Reshaping a minibinder against a Bacillota FMN-binding domain-containing protein

A methionine on a helical stretch of the target, two residues along from a tyrosine, gave the binding site a nonpolar centre amid lysines, glutamates and small polar side chains. The target was an FMN-binding domain-containing protein from Bacillota, and its partner was a helical minibinder of 64 residues. Every structure and every verdict on binding came from computation, not measurement.

Target sequence: MKKITVLLLGVCMLLSGCAKSEQKEGTGTYTNANGETTTAKVTLKDGKISKVSIDETAKDKDKTKKELGADYHMKTASGIGKEWNEQVKFFENYVAKHGIEKLELKDNGKAANADVISGCTISVEGFVKAIADAKANAK

Starting binder: PEELIRFLARHFKNGGAGELSDRVIERIREILRRMGIQEASESAIRDIVDDLQPEYEENLDDVQ

Backbone model:
């Protein structure tokens, strides 16, 4: 047999190294009754959400709610004094740490969890649906 | 924010089923202008209403 056999053993060693942890990425969407589309991008590490990015289109705007940032102008009227993108960032961090399995939703689509509503009081039902779709598409 | 919270509490007590008509949206936009928010989009108004829900729900029994 040829010296090529040694190279094949080296390739097998490399393949073994690639099997350390499994990371998948997925994108999902949900469009609400007002025609606003939420896009969620998730990273799954060993089947658990390790990262999520959430954005949403704004009706009659050329920019998304994250792209608008402070120009979305909800902060002054917010009960917690936070802009849409700040509340979504808070929710993204919550989901990255805790997943969505302990998330409790009220009938109106808002979170009931005290450690969510401390930083995110906007509706999250659409976010959860987009995340579920993103997880289903993850590969 | 107290004016907006009272308006929303009154609106939902009087049978506003969670939908905001164009007329109600414009009323909210007027209140927001008095708060210094110029030309709030419909999306922002809907998110503001959602954000304030705990506060106006606490006031449903106190409005006429």
């Amino acid at each position: 047999m040829k010296k090529i056999t040694v190279l094949l053993l080296g390739v097998c060693m490399l393949l073994s190294g690639c099997a350390k942890s499994e990371q998948k990425e997925g994108t999902g969407t949900y469009t609400n009754a007002n025609g606003e589309t939420t896009t969620a991008k998730v990273t799954l590490k060993d089947g658990k959400i390790s990262k999520v990015s959430i954005d949403e289109t704004a009706k009659d705007k050329d920019k998304t709610k994250k792209e608008l940032g402070a120009d979305y102008h909800m902060k002054t009227a917010s009960g917690i004094g936070k802009e849409w993108n700040e509340q979504v960032k808070f929710f993204e961090n919550y989901v990255a740490k805790h997943g969505i399995e302990k998330l409790e939703l009220k009938d109106n689509g808002k979170a009931a969890n005290a450690d969510v509503i401390s930083g995110c009081t906007i509706s999250v039902e659409g976010f959860v649906k987009a995340i579920a779709d993103a997880k289903a598409n993850a590969k | 924010p107290e004016e907006l919270i009272r308006f929303l509490a009154r609106h939902f007590k009087n049978g506003g089923a969670g939908e905001l008509s164009d007329r109600v949206i414009e009323r909210i936009r007027e209140i927001l202008r008095r708060m210094g928010i110029q030309e709030a989009s419909e999306s922002a108004i809907r998110d503001i209403v959602d954000d304030l829900q705990p506060e106006y729900e606490e006031n449903l029994d106190d409005v006429q």

The binder presented mainly its third helix. From there, Ser43 and Asp47 reached the area around target Tyr72, while Asp47, Ile48 and Asp51 lay against target Met74. Binder Met35, in the second helix, met target Ala77. Each mutant was made from, and compared with, the best design up to that point, called the parent sequence.

The first substitution, p.Arg46Ser, shortened a third-helix arginine that rested against target Asn34. Grafting it onto the parent sequence left the predicted grip about the same, and it was not kept. The serine made no lasting contact, which suggested that the touch on Asn34 was worth little.

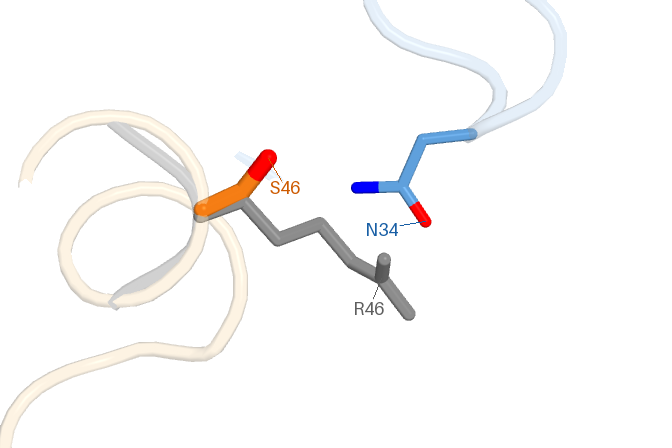
The p.Arg46Ser substitution, with the old side chain in gray, the new one in orange and target Asn34 in blue. Each close-up shows one of several predicted models, with close polar atoms joined by dashes; only those that persist from model to model count as bonds in the text.

The double mutant p.Ser43Ile/p.Leu52Val altered the same helix. Ser43 had touched target Ala58 and hydrogen-bonded to Glu36, the Lys59 backbone and, through its own backbone, Tyr72. Leu52 had only grazed target Ala77, Ser78 and Gly79. The predicted effect was far weaker binding, and the pair was discarded. No reliable bound arrangement emerged. A bulky isoleucine without a hydroxyl plausibly suited the serine's polar niche poorly, but the valine could also have been responsible.

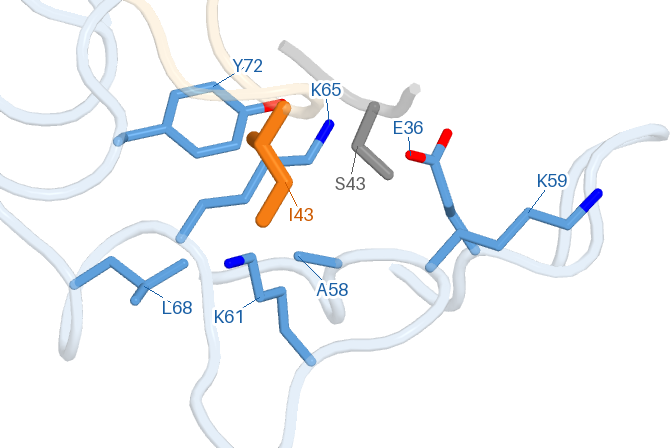
The p.Ser43Ile substitution, with the mutant laid onto the earlier pose near target Glu36, Ala58, Lys59 and Tyr72.

In p.Leu20Pro, proline replaced a loop leucine that had no regular contact with the target. This variant was predicted to be less able to bind and was dropped. The binder shifted: its Pro1 and Glu2 met target His73, and Glu2 also met Ala77, while its Met35 and Ile37 left target Ala77 and Thr76, respectively. Proline restricts the backbone, so a reshaped loop may have disturbed the interface from a distance.

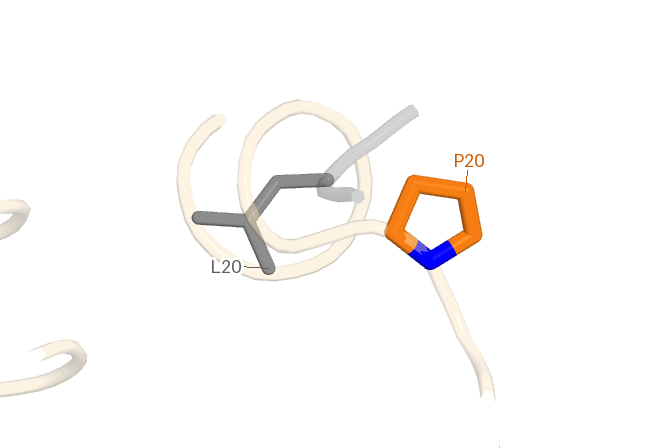
The p.Leu20Pro substitution, with the old binder laid onto the new pose.

The substitution p.Ala44Leu enlarged a third-helix alanine that lay against target Tyr72 and made a backbone hydrogen bond to it. This was predicted to improve binding, and the mutant became the parent sequence. Leucine kept both interactions and also reached target Met74. Covering more of this nonpolar patch apparently outweighed the packing lost between binder Ile37 and target Thr76, and by binder Ser43 and Asp47 against Tyr72.

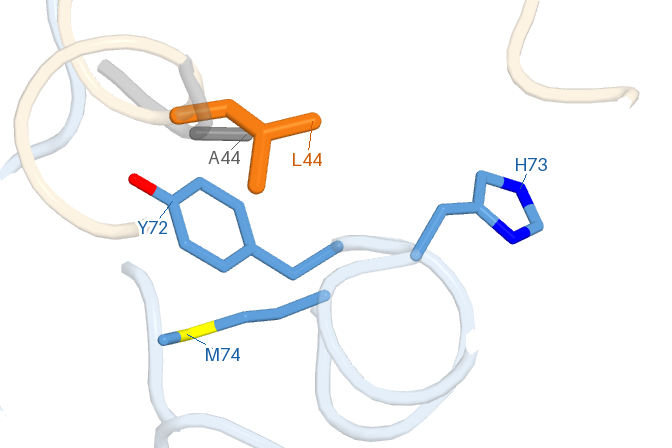
The p.Ala44Leu substitution beside target Tyr72, His73 and Met74.

The pair p.Asn14Gln/p.Pro54Thr changed a first-helix asparagine outside the interface and a third-helix proline that brushed target Lys110. Adding both tightened the modelled grip, and both passed into the parent sequence. The contacts did not explain the gain, since Gln14 stayed out of the interface and Thr54 still only brushed the lysine. Removing a proline may have steadied the helix, but neither substitution was tested alone.

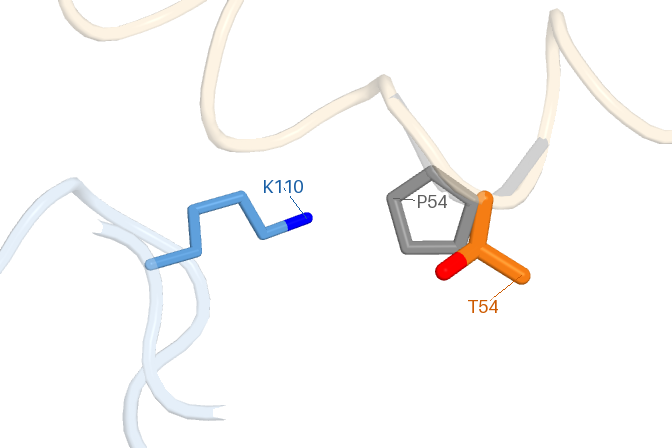
The p.Pro54Thr substitution beside target Lys110.

With p.Glu19Thr, a binder loop lost an acidic side chain that had no stable partner on the target. Binding was expected to be neither stronger nor weaker, so glutamate stayed. Threonine found no partner either, and the charge seemed unimportant here.

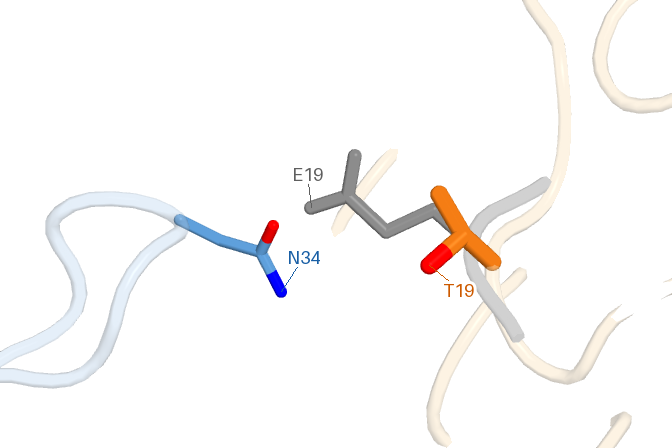
The p.Glu19Thr substitution, with target Asn34.

The substitution p.Asp50Ala trimmed a third-helix aspartate whose backbone hydrogen-bonded to target Lys110. The variant was predicted to be about as able to bind as the parent sequence and was not adopted. Alanine preserved the bond, presumably because a backbone interaction had no need of the carboxylate.

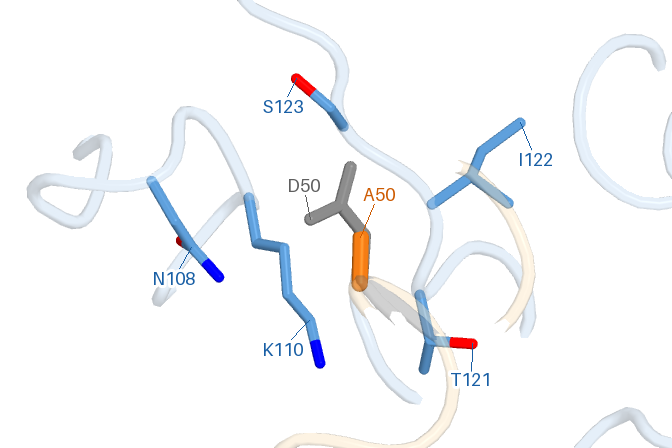
The p.Asp50Ala substitution near target Lys110, Thr121, Ile122 and Ser123.

In the second helix, p.Ile25Met exchanged an isoleucine that did not engage the target. It made no real difference to predicted binding and was set aside. Methionine likewise stayed out of the interface, and one nonpolar side chain apparently served as well as the other.

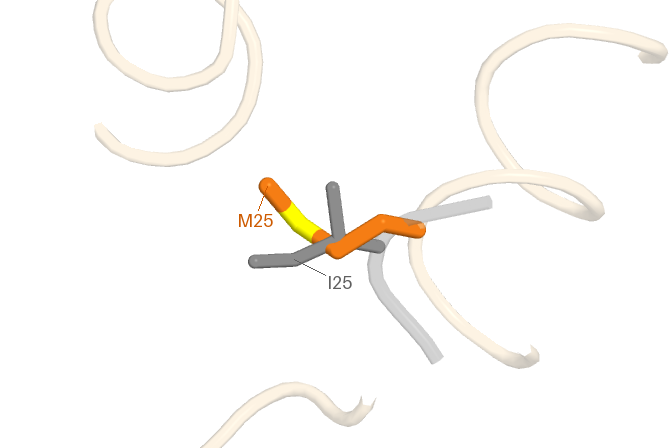
The p.Ile25Met substitution, with no target residue close enough to draw.

The mutant p.Leu52Phe put an aromatic ring where leucine had skimmed target Ala77, Ser78 and Gly79. Grafting it in greatly loosened the computed grip, and leucine was retained. Phenylalanine made no persistent contact, and the nearby polar bonds rearranged. Binder Asp50 traded its backbone bond to target Lys110 for a salt bridge, binder Gln53 switched from target Asn108 to Lys110, and binder Thr54 bonded to the target Thr121 backbone. The rigid ring may have fitted poorly and changed how this end of the helix sat.

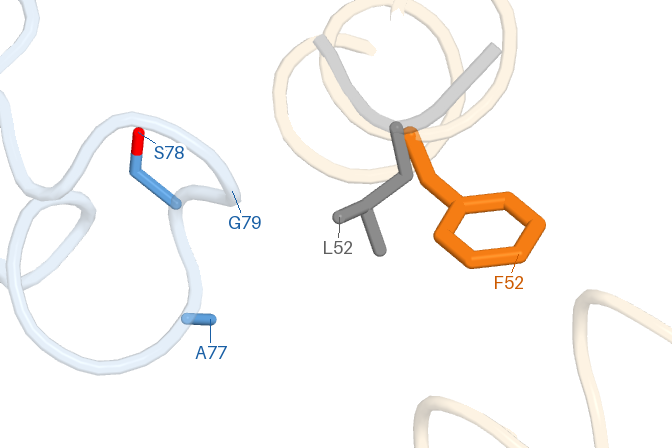
The p.Leu52Phe substitution beside target Ala77, Ser78 and Gly79.

The substitution p.Asp50Thr returned to the aspartate that held target Lys110 through its backbone. The predicted effect was stronger binding, and this mutant became the parent sequence. Thr50 gave up that bond but settled against target Ile122 and Ser123, while binder Thr54 gained a hydrogen bond to Lys110. Because alanine had removed the same charge without benefit, the packing of threonine's branched side chain was the more plausible cause.

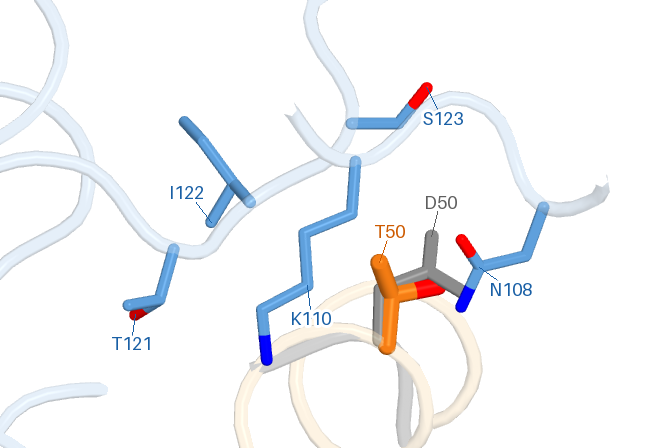
The p.Asp50Thr substitution near target Lys110, Thr121, Ile122 and Ser123.

At the binder's amino terminus, p.Pro1Met replaced a proline in glancing contact with target Thr76 and Ala77. The variant was expected to bind about equally well and was not retained. Methionine leaned on Ala77, and the hydrogen bond to target Lys110 passed from binder Thr54 to the Thr50 backbone. A contact made by a potentially mobile chain end may have added little.

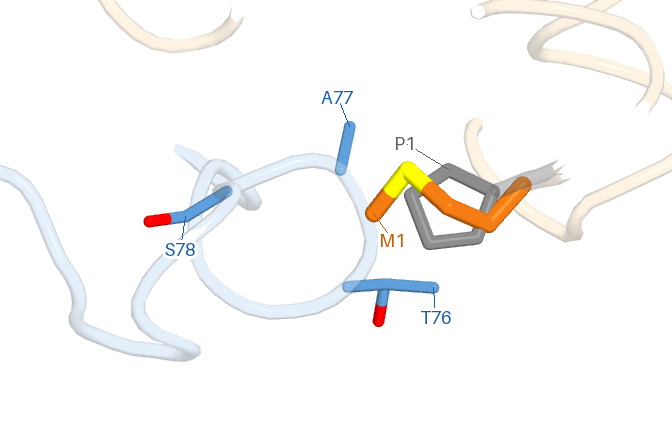
The p.Pro1Met substitution beside target Thr76, Ala77 and Ser78.

The substitution p.Leu32Asn placed a polar amide in the second helix, where leucine had only just reached target Ala77. It was predicted to impair binding severely and was rejected. Asparagine had no steady hold on the target, and binder Thr50 gained a backbone bond to target Lys110, changes that hardly explained so large a loss. Leucine may instead have supported the binder's own core, a role for which asparagine is poorly suited.

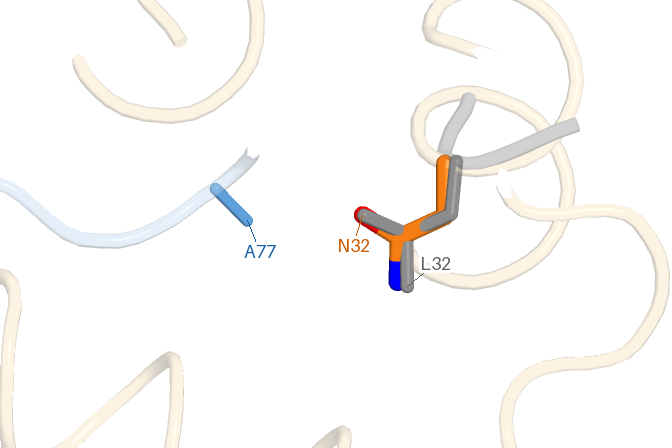
The p.Leu32Asn substitution beside target Ala77.

The mutant p.Glu19Asn revisited the loop glutamate outside the interface. Introducing it left the predicted grip essentially unchanged, and the parent sequence stood. Asparagine made no lasting contact, although target Lys110 again exchanged binder Thr54 for the Thr50 backbone. As with threonine, the loop appeared to tolerate a neutral polar residue.

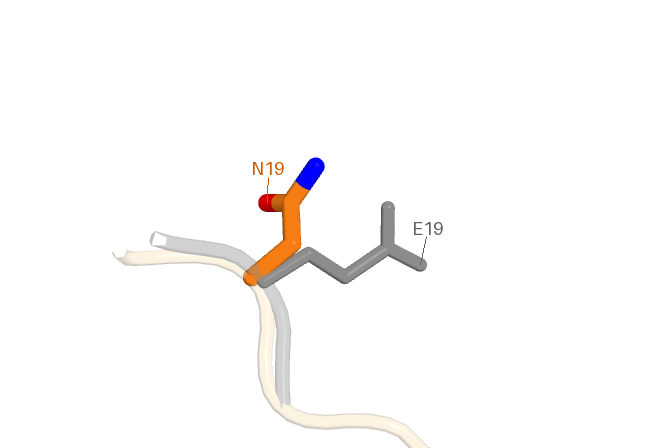
The p.Glu19Asn substitution, with no target residue near enough to show.

In p.Asp51Tyr, tyrosine replaced a third-helix aspartate nestled against target Met74, Ser78 and Thr121. The aspartate had hydrogen-bonded to target Ser78, Gln87, Thr121 and the Gly79 backbone, and through its own backbone to Lys110. The computed effect was much weaker binding, and the mutant was discarded. Tyrosine kept the packing and the Lys110 bond and reached target Ile80, but lost the other hydrogen bonds. Binder Thr50 also left target Ile122 and Ser123. New contacts from binder Ile37 to target Thr76, and from binder Glu39 and Ser41 to target Lys61, did not compensate. This pocket of hydrogen-bond donors seemed to call for a compact carboxylate.

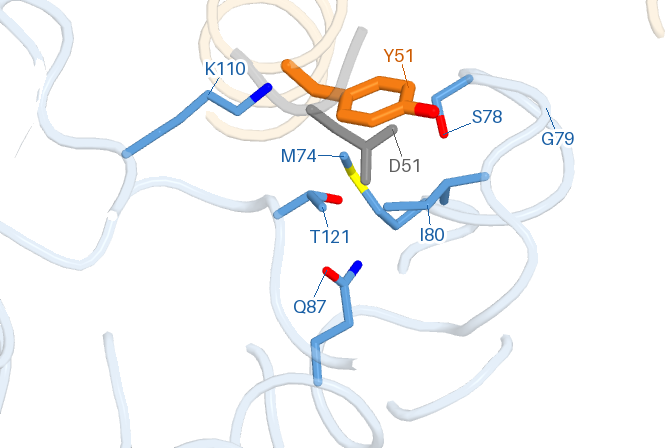
The p.Asp51Tyr substitution among target Met74, Ser78, Gly79, Ile80, Gln87 and Thr121.

The substitution p.Ile48Val shortened a third-helix side chain resting on target Ala77. The variant was predicted to be just about as able to bind, and isoleucine remained. Valine still reached Ala77, so the extra carbon appeared dispensable. Target Lys110 once more moved its bond from binder Thr54 to the Thr50 backbone.

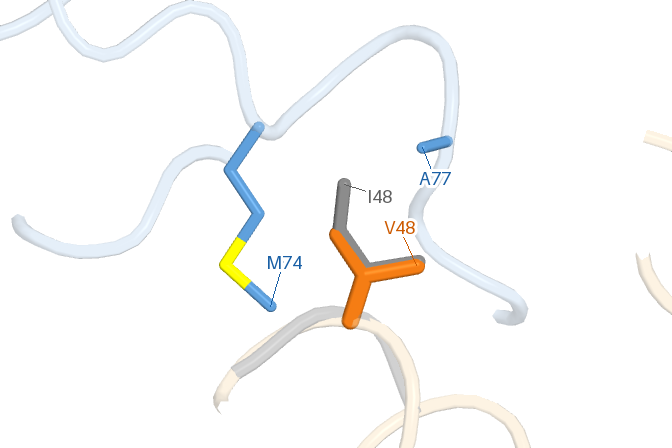
The p.Ile48Val substitution beside target Met74 and Ala77.

Further along that helix, p.Gln53Ser replaced a glutamine hydrogen-bonded to target Asn108. It was expected to have little effect on binding and was not carried forward. Serine bonded to both Asn108 and target Lys110, and binder Thr50 gained packing and a backbone bond with that lysine. Such polar bonds compete with water, which may be why they brought no clear benefit.

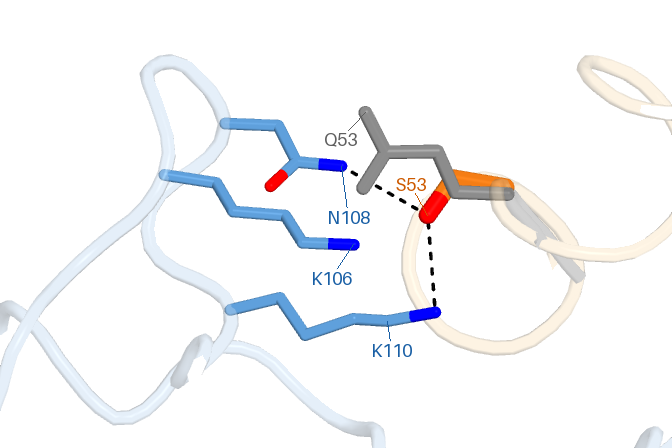
The p.Gln53Ser substitution near target Lys106, Asn108 and Lys110.

The mutant p.Leu44Phe enlarged the leucine that covered target Tyr72 and Met74 and made a backbone bond to Tyr72. Grafting it on left the modelled grip much as before, so leucine stayed. The ring touched Tyr72, Met74 and also target His73, and binder Ile48 regained Met74. However, the backbone bond disappeared, and binder Ser43 lost its contacts with target Ala58, Lys59 and Tyr72. Broader packing seemed to be offset by disruption next door.

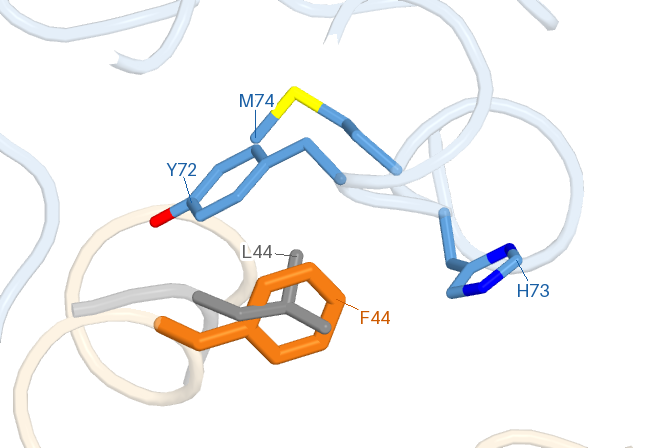
The p.Leu44Phe substitution beside target Tyr72, His73 and Met74.

The substitution p.Leu52Phe was then tried in the parent sequence containing Thr50, where leucine still lightly touched target Ala77, Ser78 and Gly79. The expected effect was far weaker binding, and it was rejected again. The ring found no stable contact, binder Met35 left target Thr76 and Ala77, and binder Asp51 lost its bond to target Ser78. Binder Glu39 and Ser41 meanwhile reached target Lys61, and binder Ser43 leaned on target Tyr72. Similar losses in both backgrounds suggested that the ring could not be housed without unsettling its neighbours.

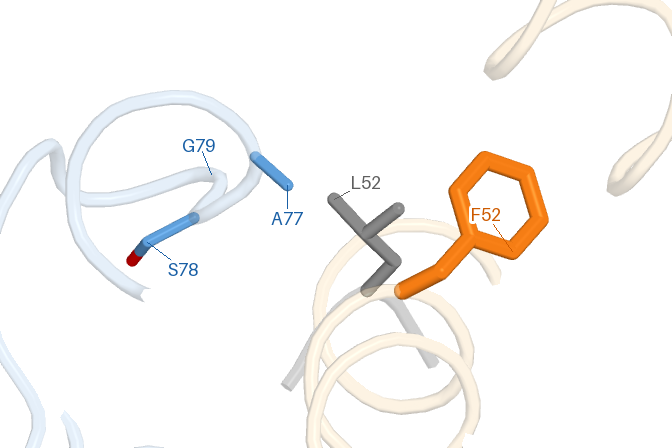
The p.Leu52Phe substitution, with target Ala77, Ser78 and Gly79.

The best design overall was p.Asn14Gln/p.Ala44Leu/p.Asp50Thr/p.Pro54Thr. Its interface was modelled with confidence, and it was predicted to bind far better than the starting binder.

Final binder: PEELIRFLARHFKQGGAGELSDRVIERIREILRRMGIQEASESLIRDIVTDLQTEYEENLDDVQ

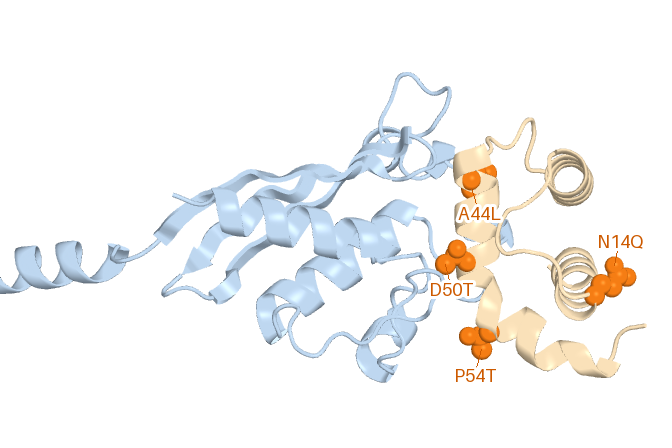
The whole final complex, with the target in pale blue, the binder in pale orange and the side chains that differ from the start as orange spheres.

For this target, the predictions favored a helix that combined compact polar anchors with moderate nonpolar packing. Binder Asp51 suited the donors of target Ser78, Gly79, Gln87 and Thr121. Binder Ser43 bonded to target Glu36, and binder Glu42 and Asp47 formed salt bridges with target Lys59 and Lys65, although none of these three binder residues was varied alone. Position 44 did better with leucine than alanine over target Tyr72 and Met74, with nothing more gained from phenylalanine. Position 50 favored threonine against target Ile122 and Ser123, and position 48 accepted isoleucine or valine against target Ala77. Binder Thr54, beside target Lys110, was favored in combination with Gln14.

The predictions also favored keeping binder Leu32 and Leu52, despite their slight contact with the target. They argued against an aromatic ring at position 51 or 52, asparagine at 32, proline at 20, and isoleucine at 43 combined with valine at 52. Positions 1, 19, 25, 46 and 53 tolerated the substitutions tried but offered no predicted gain.